# Nanobody substitutions against a Pseudomonas HPt domain-containing protein

The target is an HPt domain-containing protein from Pseudomonas.

Target sequence: MIDRMTHIIDELQALTGGDITLTRRLLEEVLRNCALDCENLLAIAPDDHPGMLDIAHRINGAARIVQARAVYEACQVLEASDPHDDLRPGRDALHLALVQLQTDLQRTLAKLDE

Starting nanobody, numbered sequentially along its chain: DVQLVESGGGLVQPGGSLRLSCAASGFTFSILAMGWFRQAPGKEREFIGSINTVGGSAFYAVSEKGRFTISRDNSKNTLYLQMNSLRPEDTAVYYCAADNPRLESYELYWGQGTLVTVSS

Predicted complex (target, then binder):
Amino acid sequence: MIDRMTHIIDELQALTGGDITLTRRLLEEVLRNCALDCENLLAIAPDDHPGMLDIAHRINGAARIVQARAVYEACQVLEASDPHDDLRPGRDALHLALVQLQTDLQRTLAKLDE
Amino acid sequence: DVQLVESGGGLVQPGGSLRLSCAASGFTFSILAMGWFRQAPGKEREFIGSINTVGGSAFYAVSEKGRFTISRDNSKNTLYLQMNSLRPEDTAVYYCAADNPRLESYELYWGQGTLVTVSS
């Protein structure tokens, strides 16, 4: 199992060409957006299928920046759902994956400052 | 390989309070995002709230804000749900769940549940 914090650092450094200052700024932005997504996902009604698909699509794109597989796979399940599916299991799995990603990003930021 | 065991359920009168516990084992508790869910008889499972391990951030379903509080004690590997102002409609089996850090999937670890009955 690859250490998730090391994986996040590697992915961001590839985007910034190894520039530590830019990597830190990018990490802070990804963390801020993840925290917003944790909240925004819960604000969407469980039976609002179009709204759920829209937010899942946005979160999918953001999760790929740091290759957060649990997050973007949960997004893909929601994006592939039928209009009559119960979205609550997928929404709940995505929410917990986002909360875990937030934790990983916070720990990664702390690791970068060492 | 994570094991989650809920406890603290029981019979309580309307307006009462109850504190549920979820003991986690088989993995490092401090790295798990966790949440509480419930399922009333004949209804779908319902999200209550979640908590991360860094910064102390807790997130609640809109319908449950104000009555329930999620907390954790890393020294005891335990997640808590404090429920106040309980109503008969809170009667349900309560579950804790955790993200699966060893699987590259959206599936969660689940406990077996603890029954809460709110009745006169």

All structures and binding effects here are computed rather than measured, so they may be mistaken.

## Step 1: S30→G, L32→V, P101→I, Y106→H

What do these substitutions mean for binding?

Prediction: Decline.

In the starting design, our first incumbent, Y106 rests against the target's A74, V77 and A93, and the backbone of S30 hydrogen-bonds to target R107. Binder L32 and P101 only graze the target. Histidine may suit that nonpolar patch poorly, but the variant has no reliable bound structure to check this against.

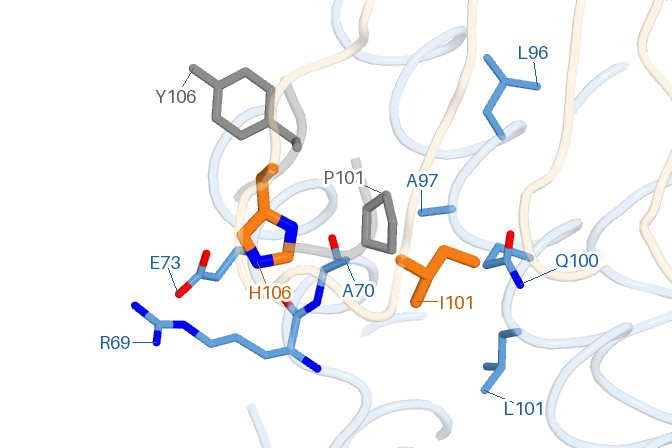
Y106→H and P101→I near target A70, E73 and Q100, with old side chains in gray, new ones in orange and target residues in blue. Each close-up shows one of several predicted models, with close polar atoms joined by dashes; only those that persist from model to model count as bonds in the text.

## Step 2: A33→S, S50→N, T53→I, Y106→S

Is this variant at least as good as the incumbent?

Prediction: No, it falls short.

Binder A33 nestles against target V99 and Q100, while S50 and T53 hydrogen-bond to target H95 and R107, respectively. Isoleucine lacks threonine's hydroxyl, and asparagine reaches farther than serine, so both bonds could suffer. Where the variant sits is uncertain.

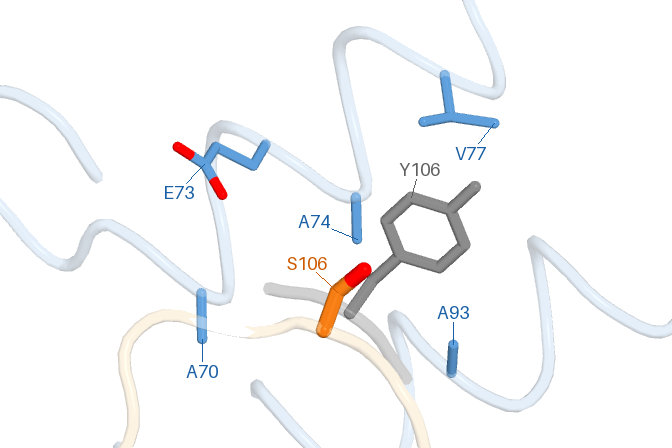
Y106→S beside target A74, V77 and A93.

## Step 3: S30→Y, S50→M, F59→M, R102→A

What do these substitutions do to affinity?

Prediction: They reduce it.

The ring of binder F59 lies across target C38, E39, H95 and V99, whereas binder R102 has no stable partner. Methionine offers neither a flat ring at 59 nor a hydroxyl at 50, which may loosen the hold around target H95. No dependable model of the new complex confirms this.

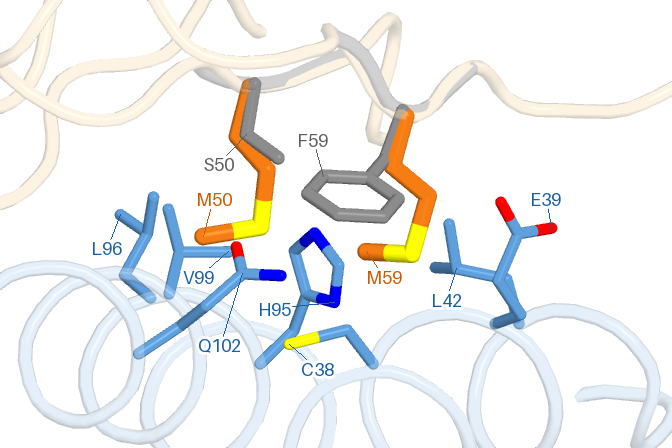
F59→M and S50→M near target C38, E39, H95 and V99.

## Step 4: T53→V, V54→G, E104→G, Y106→W

If the incumbent acquires these substitutions, which way does binding move?

Prediction: Downward, most likely.

Binder V54 leans on target T103, Q106 and R107, and binder E104 meets target R69 through packing and a backbone hydrogen bond. Glycines remove both side chains and add flexibility to two loops. That is a plausible cost, though the new contacts are unresolved.

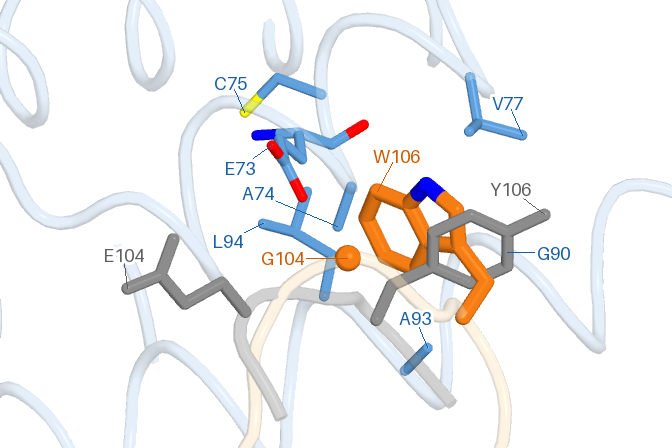
Y106→W and E104→G with target E73, A74, V77 and A93.

## Step 5: V54→G, R102→L, E104→D, Y106→G

How does binding shift if the nanobody takes on this set?

Prediction: It likely weakens, so the starting design remains the incumbent.

The binder gives up the valine against target T103 and the tyrosine against target A74, V77 and A93. Lost packing may be responsible, but the variant cannot be placed on the target with confidence.

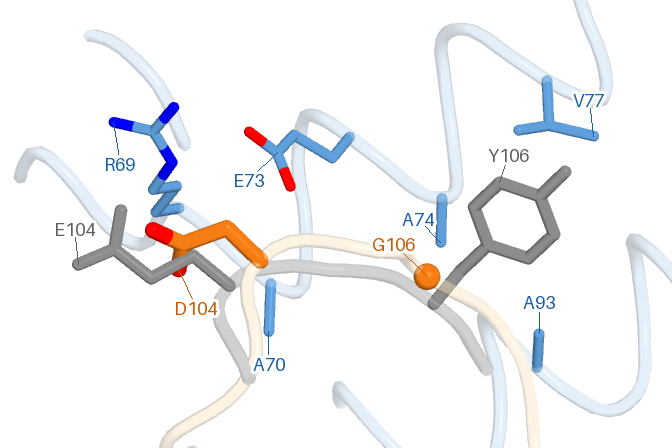
E104→D and Y106→G near target R69, A74 and V77.

## Step 6: L32→S, E104→D, Y106→A, L108→I

What is the binding consequence?

Prediction: Improvement, and a large one. All four substitutions carry forward into the new incumbent.

Binder A106 keeps only target A74 from the tyrosine's patch, while I108 adds target A93 to the existing L96 contact. D104 trades its hold on target R69 for light touches there and nearby. S32 brushes target Q100, as leucine does. Elsewhere, binder T53 gains packing on target T103, V54 loses it on T103 and R107, and E44 loses it on R88.

These contacts do not readily explain so large a gain. Smaller side chains may let CDR3, the third binding loop, settle more comfortably against the helices, but no substitution can take sole credit.

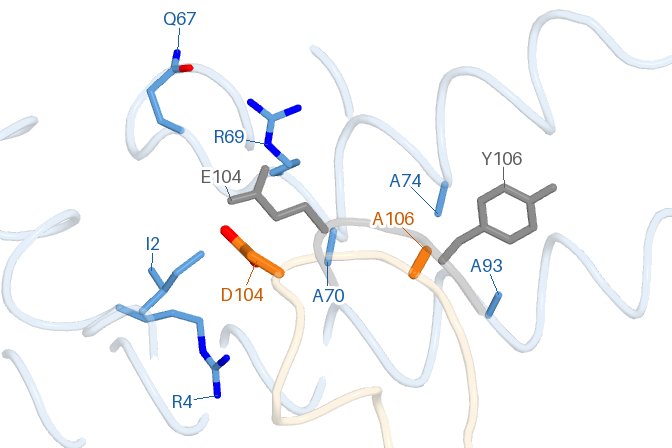
Y106→A and E104→D near target R4, R69, A70 and A74.

## Step 7: S32→A, N100→S, D104→E, A106→W

Does this variant clear the bar set by the incumbent?

Prediction: No, it falls far short.

Binder W106 lies against target R4 and A70, instead of alanine's partner A74, and the other new residues make only glancing contacts. Binder D99 also loses its packing on target Q100, suggesting that the bulky ring may displace the loop.

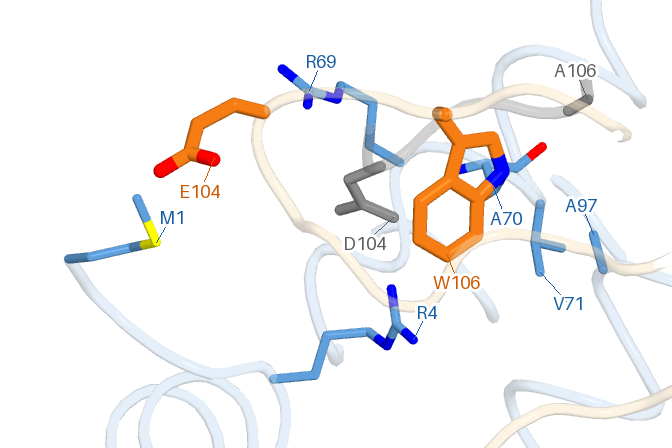
A106→W and D104→E with target R4, R69 and A70.

## Step 8: I31→D, N52→T, D104→E, I108→L

What happens to affinity for the target here?

Prediction: It drops.

Binder D31 replaces packing on target R107 with a salt bridge, and E104 settles against target R69. However, T52 merely rests on target Q102 where asparagine makes a hydrogen bond, and L108 gives up target A93. Exposed salt bridges compete with water, so this one may not repay the losses.

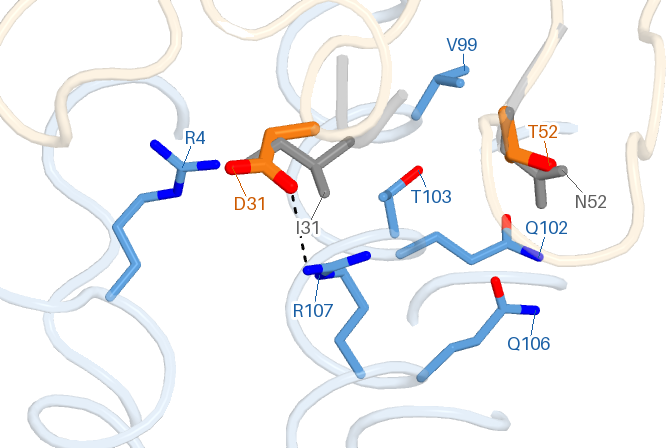
I31→D and N52→T near target Q102, T103 and R107.

## Step 9: S32→G, F59→V, A98→Y

Suppose the incumbent takes these substitutions: where does binding go?

Prediction: Sharply downward, most likely.

Valine is probably too short to cover target C38, E39, H95 and V99 as F59 does. Binder A98 has no lasting target contact, but a tyrosine there could crowd the base of CDR3. Without a trustworthy structure, both ideas remain inferences.

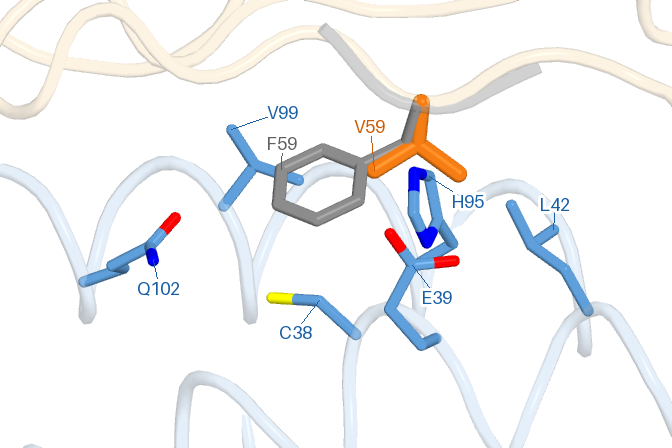
F59→V beside target C38, E39, H95 and V99.

## Step 10: I31→S, N52→S, T53→S, F59→H

How does binding respond to three serines and a histidine?

Prediction: It likely weakens a great deal.

The incumbent's I31, N52 and T53 engage target R107, Q102 and T103, respectively. Serine trims all three side chains, and histidine makes the ring at 59 more polar. Several supports may fail together, although the variant's placement is unclear.

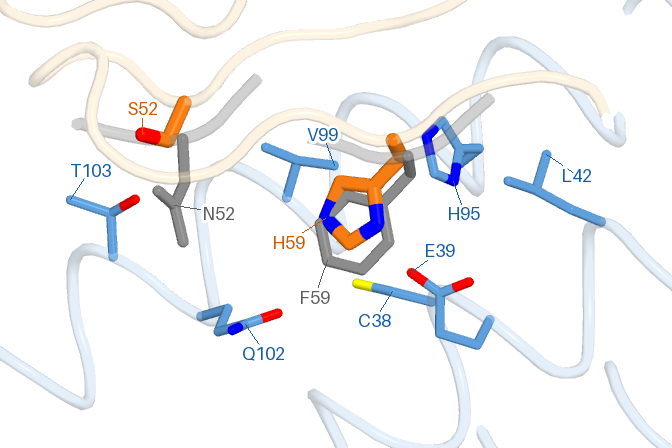
F59→H and N52→S near target E39, H95, V99 and Q102.

## Step 11: S32→L, S105→R, A106→Y

Which word sums up the effect on binding?

Prediction: Decline, and a steep one.

Binder positions 32 and 106 regain their bulkier starting residues, while a long arginine replaces a serine that skims target A70 and E73. Crowding could outweigh any attraction to E73, but there is no reliable complex to inspect.

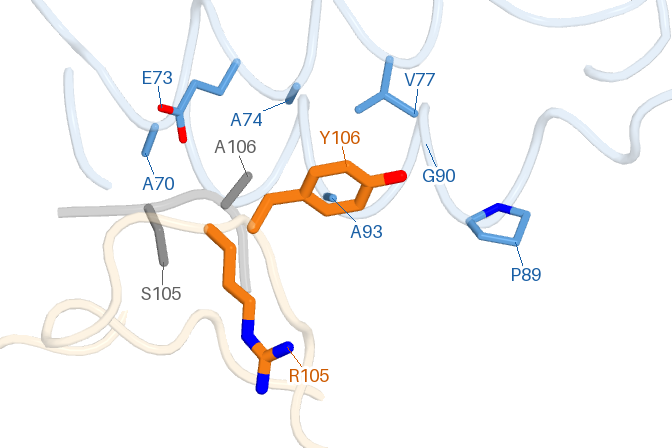
A106→Y and S105→R with target A70, E73 and A74.

## Step 12: S32→A, A106→G, I108→L

Does this variant at least match the incumbent?

Prediction: No, it ranks lower.

Binder G106 loses the contact with target A74, and L108 keeps target L96 but not A93. Position 32 still just brushes target Q100. Trimming may have a limit: alanine supplies a methyl group and some backbone restraint, both of which glycine lacks.

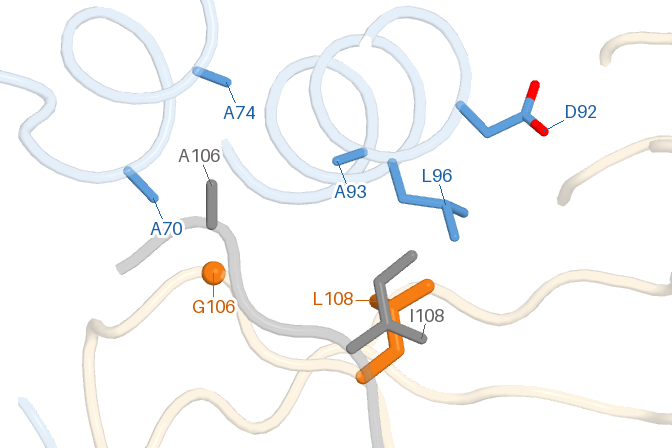
I108→L and A106→G near target A74, A93 and L96.

## Step 13: T53→V, P101→L, D104→E, A106→Y

What does this combination do to affinity?

Prediction: It reduces it greatly.

In the incumbent, T53 sits against target T103, P101 grazes target M1 and R4, and A106 meets target A74. Removing a rigid proline while enlarging positions 104 and 106 could reshape CDR3. The new arrangement is too uncertain to tell.

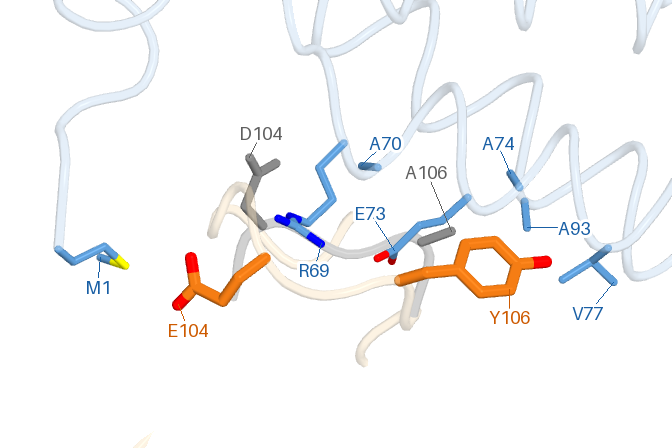
A106→Y and D104→E near target R69, A74 and V77.

## Step 14: T53→L, D99→E, I108→L

With these substitutions in the incumbent, which direction does binding take?

Prediction: Upward, most likely. This variant becomes the incumbent, with all three carried forward.

Where binder D99 rests on target Q100, the longer E99 lies against target L96 and hydrogen-bonds to the backbone of A97. L53 only grazes target T103, but binder N52 and V54 now pack there, and the backbone of I31 hydrogen-bonds to it. Binder V54 lets go of target Q106, and L108 of target A93.

Glutamate's reach and the closer fit around T103 plausibly help, though their effects cannot be separated. I108→L also appears in two losing variants, so it may simply be tolerated.

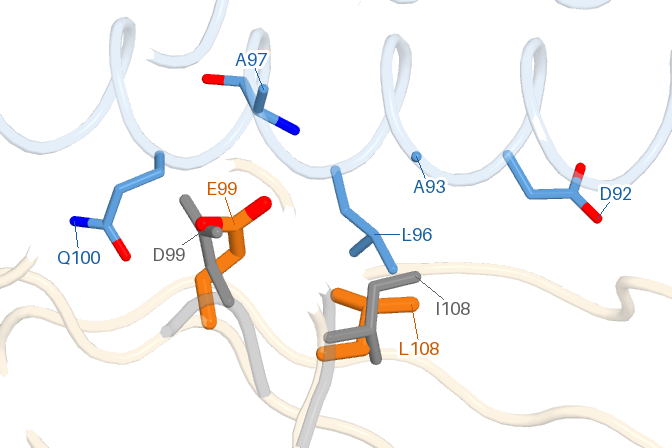
D99→E and I108→L beside target A93, L96, A97 and Q100.

## Step 15: N52→T, V54→S, E99→W

How does binding shift with this trio?

Prediction: It likely weakens substantially.

Binder T52 packs against target V99 and Q102 but lacks asparagine's hydrogen bonds to Q102 and Q106. S54 loses valine's contacts with target T103 and R107, and the bond from binder I31 to T103 disappears. W99 spreads over target R4, A70, L96 and Q100 without bonding to A97. Broader packing apparently cannot make up for these losses.

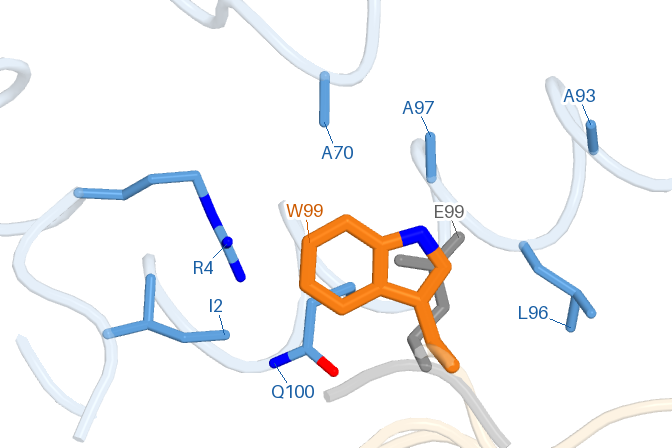
E99→W among target R4, A70, L96 and Q100.

## Step 16: V54→G, E99→N, D104→E, A106→W

What is the result for binding?

Prediction: Decline.

Binder E104 forms a salt bridge with target R4, and W106 covers target A70, E73, A74, V77 and A93. Yet G54 loses target T103 and R107, N99 no longer bonds to target A97, and I31 again loses its bond to T103. Those contacts along one helix may matter more than the additions.

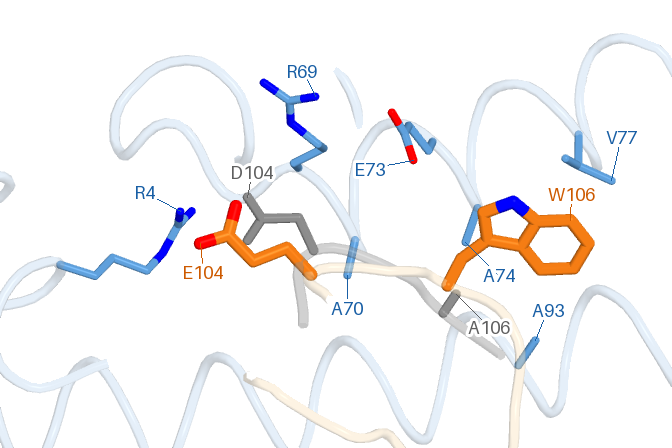
D104→E and A106→W near target R4, E73, A74 and V77.

## The overall best design

The step 14 variant ranks highest and is predicted to bind far better than the start, with a confidently modelled interface. It carries L32→S, T53→L, D99→E, E104→D and Y106→A, with position 108 back at leucine.

Final sequence: DVQLVESGGGLVQPGGSLRLSCAASGFTFSISAMGWFRQAPGKEREFIGSINLVGGSAFYAVSEKGRFTISRDNSKNTLYLQMNSLRPEDTAVYYCAAENPRLDSAELYWGQGTLVTVSS

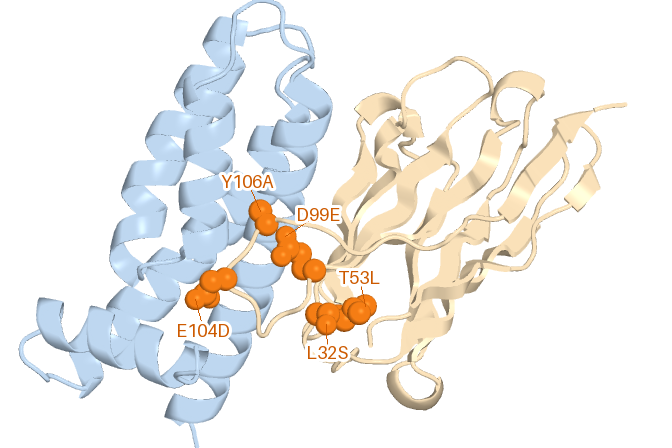
The whole final complex, with the target in pale blue, the binder in pale orange and side chains that differ from the start as orange spheres.

## What this target wants from a binder

The predictions favor nonpolar packing along the target's helical stretch from D92 to R107. Binder F37 and L108 cover target L96, F47 and F59 meet target H95, and the small A33 fits against target V99 and Q100. Farther along, binder I31 and V54 supply branched hydrophobic side chains near target T103 and R107.

They also favor polar groups with suitable reach: binder S50 for target H95, N52 for target Q102 and Q106, and E99 for the backbone of target A97. The best-ranked designs pair a small serine at 32 with aspartate at 104 and alanine at 106.

The predictions argue against replacing binder F59 or N52, shrinking V54, or putting glycine or a large aromatic at 106. Extra packing and new salt bridges do not rescue variants that give up hydrogen bonds to the main helix. Because every step changes several residues, these preferences describe combinations more securely than single substitutions.